Side-chain substitutions in a minibinder against YncA

Our target is the L-amino acid N-acyltransferase YncA, from Bacillales.

Here is its sequence: MRLNIRFVPVEPADLDTVQDIVNSNTAYNLMENGRPERSREELLEQLSPDQHSLLIRLDGRAIGLLQYLDENPKDGYPWLGLLMIHDRLKGKGYGKAAYASYEQRLKQEGKQSVRIGVIPENEPAKRFWGSLGFQYYATKLANIGIEVDCYEKAL

And here is the 92-residue minibinder we start from: NDDALYPLTDEQEADAAAILERVRRESPPGRRSMREIHREAIRRFIELLRAQGMKDEERLRRKREYAVFYFAREIREIFEGLRAELEKELAQ

This is the structural model for those sequences.
């Protein structure tokens, strides 16, 4: 049975829902900047104009947040900046299904590859992306001042 | 149109557009990033609402949230327009 995943642009009315999704991901938040939760102000900064921010919906229910660049100005490639599932909904294959839907859109747009950055100590994320065919190519300094391990997948 | 669907009024959108134009004019190439232009435009818009008599802090907070999305869209549209123009020039 095929999961009905849709991506819908985040709107101001969605901010409580987005904050709940982000703040359910305590372990990721601690790795990224040392704090378990994000304030409303931090969330609004995350939803800045330089990337697309979309709710991930399953059968009309918001289950996650997707953020991406069509073309990263640093290297010209599509970059998936964030794929986050609400913590209570993890372990059900939703992250894999959401990625598959995003990948299909990139293929339909004629994209040749996609890139991601992973926090070096985030071993579960490395296993997840590796299982989807992403391959390490470099470690670089991200805009937020931390090092990230960079991966690429051919489409 | 229902104001709950478009929380900035037409007048407020016009004011926001003028603010964005002024902030961009004051920010010659390389002086402010998209994020810095975004922050400054929002700051001035909220100051304007206060100067016009809006005193309710919760209402100002809600207006700020909508202004964040309004300015993000407008800034992105400007960037996309500039990219399209450059691509058109390079194709000649």
């Amino acid at each position: 049975m095929r999961l009905n995943i849709r991506f819908v642009p985040v709107e101001p009315a969605d901010l409580d829902t987005v904050q709940d999704i982000v703040n359910s991901n305590t372990a990721y938040n601690l790795m990224e900047n040392g704090r378990p939760e994000r304030s409303r102000e931090e969330l609004l900064e995350q939803l800045s104009p330089d990337q697309h921010s979309l709710l991930i919906r399953l059968d009309g229910r918001a289950i996650g947040l997707l953020q991406y660049l069509d073309e990263n100005p640093k290297d010209g490639y599509p970059w998936l900046g964030l794929l986050m599932i609400h913590d209570r909904l993890k372990g059900k294959g939703y992250g894999k299904a959401a990625y598959a839907s995003y990948e299909q859109r990139l293929k339909q747009e004629g994209k040749q590859s996609v890139r991601i950055g992973v926090i070096p100590e985030n071993e579960p994320a490395k296993r997840f992306w590796g299982s989807l065919g992403f391959q390490y190519y470099a470690t670089k300094l991200a805009n937020i001042g931390i090092e990230v391990d960079c991966y690429e997948k051919a489409l | 149109n229902d104001d709950a669907l478009y929380p900035l009024t037409d007048e407020q959108e016009a004011d926001a557009a003028a603010i964005l134009e002024r902030v961009r004019r004051e920010s010659p190439p390389g002086r402010r990033s998209m994020r810095e232009i975004h922050r400054e435009a929002i700051r001035r818009f909220i100051e304007l609402l206060r100067a016009q008599g809006m005193k309710d802090e919760e209402r100002l907070r809600r207006k700020r949230e909508y202004a964040v999305f309004y300015f993000a869209r407008e800034i992105r549209e400007i960037f996309e327009g500039l990219r399209a123009e450059l691509e058109k020039e390079l194709a000649q």

Every structure and every effect on binding described here is a computational prediction, not a measurement.

We begin with H38W, in the binder's second helix, where His38 rests against the target's Pro49. The variant is predicted to bind much more tightly, and it becomes the incumbent, the design we build on and compare against. Trp38 keeps Pro49 and also reaches the target's Glu45, Leu47 and Ser48. The broad indole ring probably covers this stretch better, enough to outweigh the loss of salt bridges from the binder's Arg64 and Arg83.

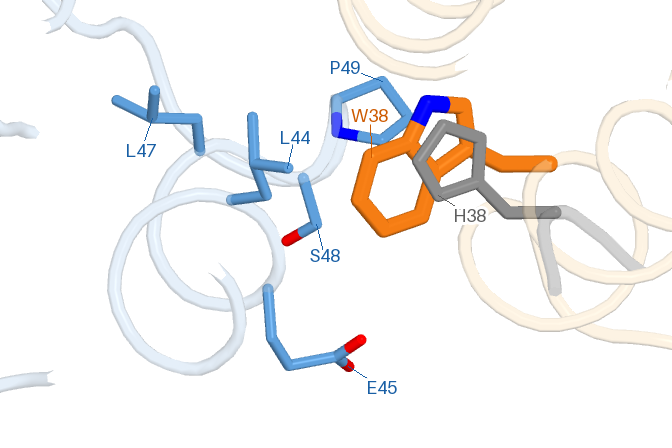
H38W is shown with the old side chain gray, the new one orange, and the target's Leu44, Glu45, Leu47, Ser48 and Pro49 blue. Throughout, dashed lines are the polar contacts of just the one model drawn; the text goes by what most predictions agree on, which may be fewer bonds.

Next we pair R62V with Y66W, in the third helix. Arg62 sits near the target's similarly charged Arg40, and Tyr66 lies against its Pro12. This variant scores below the incumbent. Val62 makes no lasting contact, and Trp66 still touches only Pro12. Removing a repulsion ought to help, so the extra bulk or valine's poor fit to a helix may be responsible, but we cannot separate them.

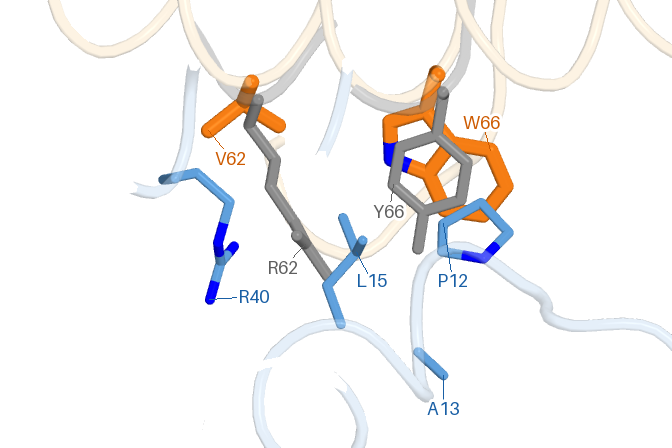
R62V and Y66W appear with the target's Pro12, Ala13, Leu15 and Arg40.

Now take M34F with R39E, in the second helix. Met34 touches the target's Pro49 and Asp50, while Arg39 forms a salt bridge with its Glu45. The result is a large predicted loss. Phe34 only grazes Pro49, Glu39 finds no stable partner, and the binder's Arg35 also loses its bridge to Glu45. Placing an acid near an acid is a plausible cause, though the phenylalanine may contribute.

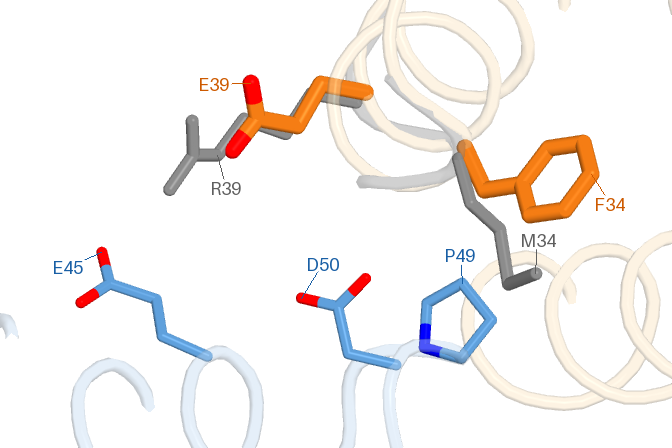
M34F and R39E are drawn with the target's Glu45, Pro49 and Asp50.

What about F69T? In the third helix, Phe69 spreads over the target's Val10, Glu11, Pro12, Leu15 and Leu47. The variant is expected to be a weaker binder. Thr69 retains only Pro12, and elsewhere the binder gains salt bridges but gives up hydrogen bonds to the target's backbone. Threonine seems too small and polar for this largely nonpolar patch.

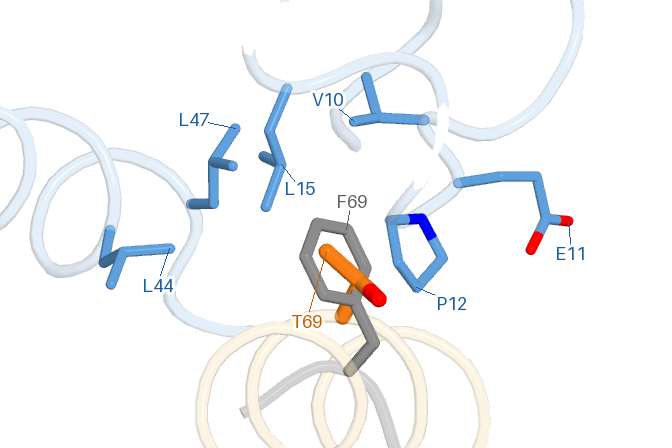
Here is F69T with target residues including Val10, Glu11, Pro12 and Leu15.

We then combine R39E with R62K, changing the arginine that pairs with the target's Glu45 and the one near its Arg40. By the model, this variant is less likely to bind. Neither new residue holds a contact, and the binder's Arg35 loses its bridges to the target's Glu45 and Asp50. Both variants carrying Glu39 disturb Arg35, which points toward the charge reversal without isolating it.

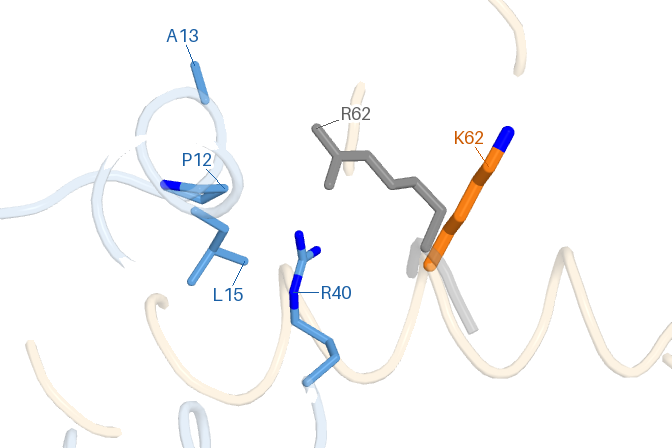
R62K is shown with the target's Pro12, Ala13, Leu15 and Arg40.

R35Q changes that second-helix arginine itself. Arg35 bridges the target's Glu45 and Asp50, and hydrogen bonds to Ser48 and the Glu45 backbone. We get a predicted loss. Gln35 still bonds to Ser48 and lies against Ser48 and Asp50, but a neutral amide cannot form salt bridges. This suggests that positive charge matters between these two acids.

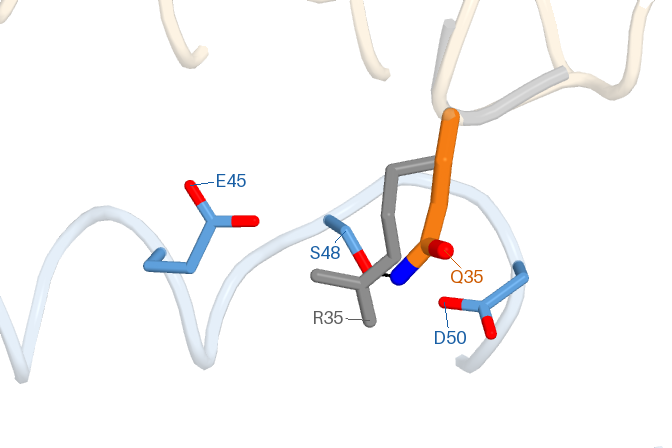
R35Q appears beside the target's Glu45, Ser48 and Asp50.

With R39Y, the binder's Arg39 is replaced on its own, and with it a salt bridge to the target's Glu45. The variant scores far below the incumbent. Tyr39 touches Glu45 and hydrogen bonds to it, while the binder's Arg35 loses its packing against the target's Ser48. A neutral hydrogen bond is apparently a poor exchange for the charge pair.

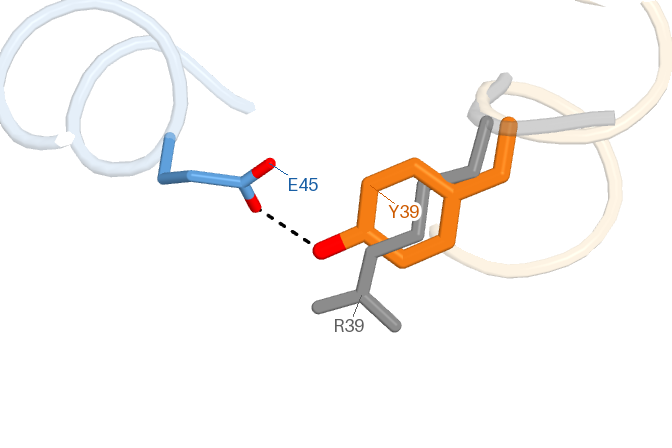
R39Y is drawn with the target's Glu45.

Over in the third helix, consider E65Y. Glu65 lies against the target's Leu15 and Leu44 and pairs with its Arg40. This variant is predicted to bind much more weakly. Tyr65 touches the same residues, but the salt bridge is gone and the binder shifts on the target. The glutamate probably helps set the binder's position, and the ring may need more room than it has.

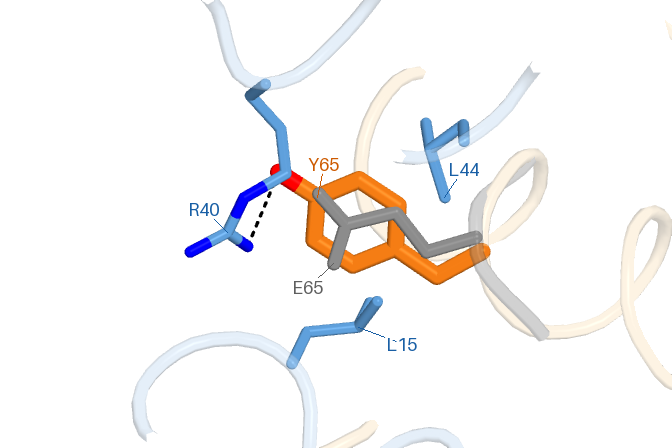
E65Y is shown among the target's Leu15, Arg40 and Leu44.

We return to the second helix for W38Y, where Trp38 covers the target's Glu45, Leu47, Ser48 and Pro49. By the model, the variant is far less likely to bind. No reliable arrangement of the complex emerges, so we have no new contacts to explain the result. We can infer only that an aromatic ring is not sufficient here.

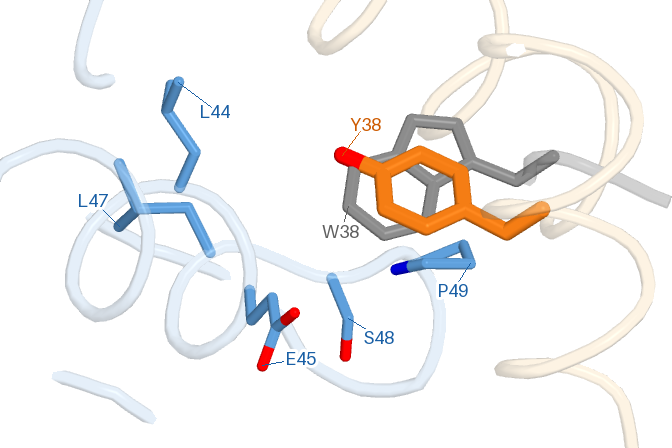
W38Y appears with the target's Leu44, Glu45, Leu47, Ser48 and Pro49.

W38Q puts a flexible amide in place of the same tryptophan, along the target's Glu45 to Pro49 stretch. The predicted loss is large. Gln38 touches only Pro49, as the original histidine does, and a restored bridge from the binder's Arg83 to the target's Glu71 does not compensate. Taken together, histidine, tyrosine and glutamine suggest that the size and shape of the indole are what count.

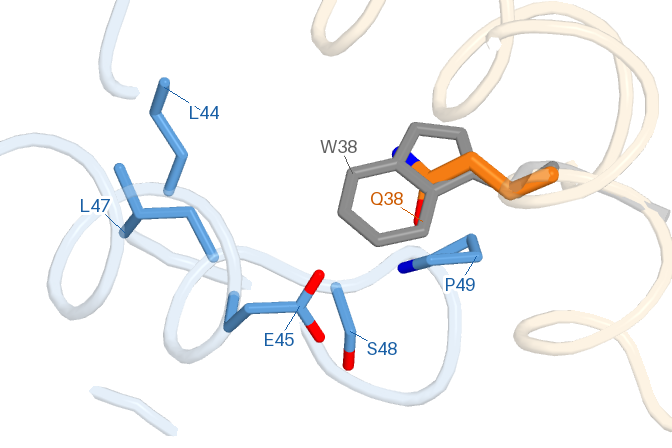
Here is W38Q with the target's Leu44, Glu45, Leu47, Ser48 and Pro49.

Now we pair I37M with F69I. Ile37, in the second helix, has no persistent target contact, while Phe69 covers the target's patch around Val10, Pro12 and Leu15. This variant scores above the incumbent and replaces it, so both substitutions carry forward. Met37 also makes no lasting contact, and Ile69 touches the target's Val10, Glu11 and Pro12. The binder's Arg73 now bonds to the Val10 backbone and pairs with Glu11, and its Glu80 bonds to the target's His52, although its Met34 and Arg35 lose some contacts. Isoleucine may preserve nonpolar packing that threonine cannot, while leaving room for Arg73, but Met37 could share the credit.

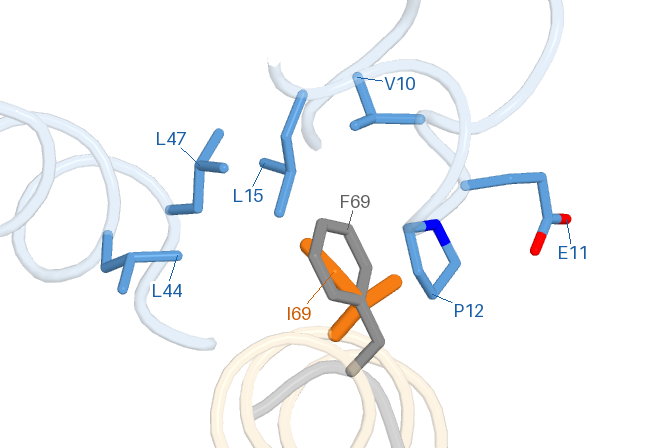
F69I is drawn with target residues including Val10, Glu11, Pro12 and Leu15.

Next comes A72L, in the third helix, where Ala72 sits against the target's Pro49. The variant is expected to be a much weaker binder. Leu72 still touches only Pro49, and the bond from the binder's Glu80 to the target's His52 disappears. The likely reading is a tight space, where a larger side chain pushes the helix away.

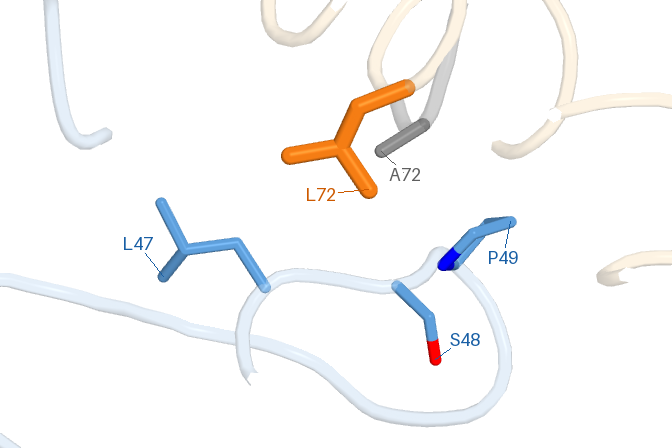
A72L appears beside the target's Leu47, Ser48 and Pro49.

Now consider R39E with I69K. The binder's Arg39 pairs with the target's Glu45, and Ile69 rests on the target's Val10, Glu11 and Pro12. This variant falls far below the incumbent in the predictions. The model cannot place the binder with any certainty, so we have no contacts to read. An acid facing an acid and a charge on a nonpolar patch could each be costly.

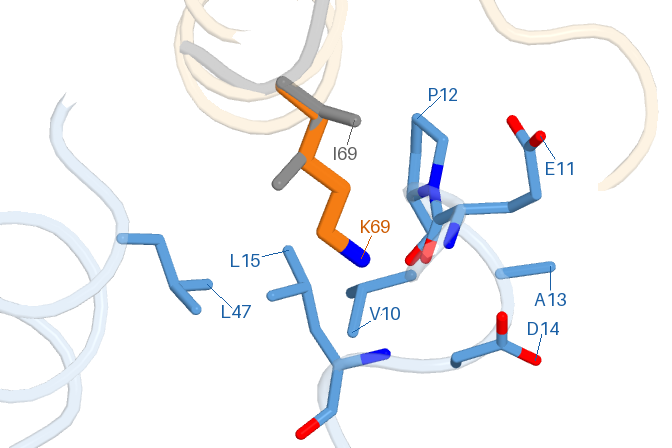
I69K is laid onto the earlier design's pose, with the target's Val10 through Leu15 and Leu47.

Further along the third helix we have R76W. Arg76 lies against the target's Pro49 and His52, hydrogen bonding to the Pro49 backbone and to His52. Binding is predicted to be much weaker. Trp76 keeps its hold on His52 but loses Pro49, and the binder's Glu80 loses its own bond to His52. Arginine's long, flexible side chain probably reaches a backbone carbonyl that the rigid indole cannot.

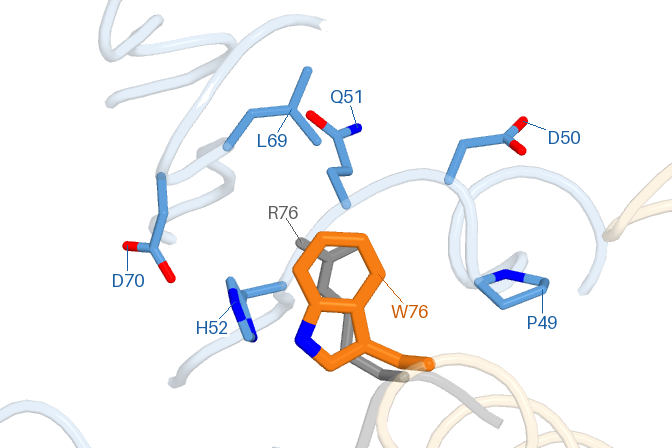
R76W is shown with target residues including Pro49, Asp50, Gln51 and His52.

Y66A takes us back up that helix, to where Tyr66 leans on the target's Pro12. This is a predicted gain, and the variant becomes the incumbent. Ala66 still touches Pro12, and Pro7, in a binder loop, now meets it too. Removing the ring may let that loop approach, which would fit the earlier loss with tryptophan here, although that variant also carries R62V.

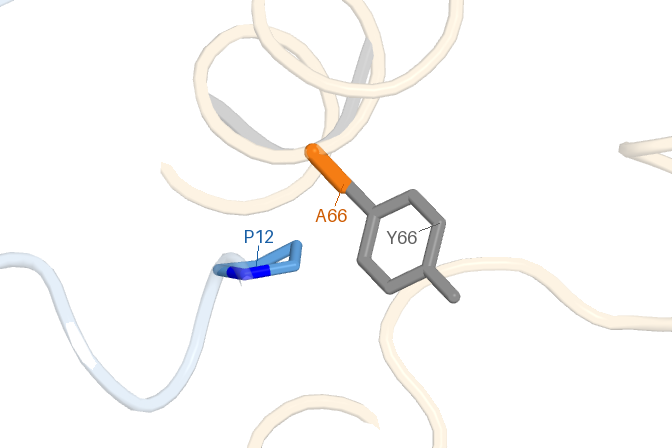
Y66A is drawn with the target's Pro12.

That gives us the best design overall, carrying I37M, H38W, Y66A and F69I. It is predicted to bind much more tightly than the starting design, and its interface is modelled with confidence.

Here is its sequence: NDDALYPLTDEQEADAAAILERVRRESPPGRRSMREMWREAIRRFIELLRAQGMKDEERLRRKREAAVIYFAREIREIFEGLRAELEKELAQ

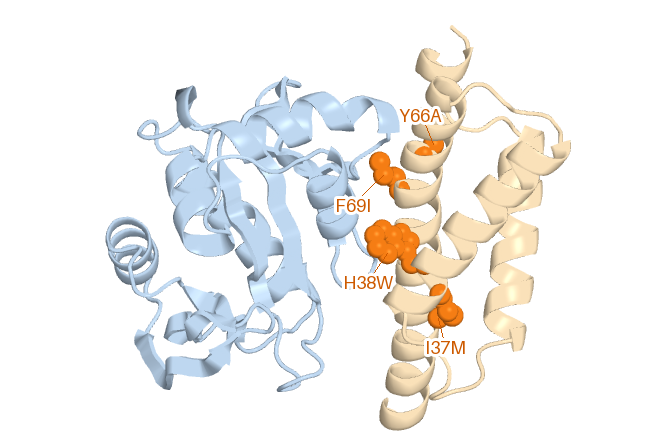
The whole final complex shows the target in pale blue, the binder in pale orange, and the side chains that differ from the start as orange spheres.

So what does this target want? On the binder's second helix, the predictions favor tryptophan at 38, covering the target's Glu45 and Leu47 to Pro49, with arginines at 35 and 39 facing the acidic patch of Glu45 and Asp50. On the third helix, they favor glutamate at 65 opposite the target's Arg40, small side chains at 66 and 72 against its Pro12 and Pro49, and a nonpolar residue such as isoleucine at 69. Arginine at 76 reaches the target's backbone, as does the binder's Arg73, though no variant tests the latter.

The predictions argue against removing or reversing the charges at binder positions 35, 39, 65 and 76, shrinking Trp38, putting a polar residue at 69, or adding bulk at 66 and 72. Of all the places where a larger ring is tried, only position 38 is predicted to benefit.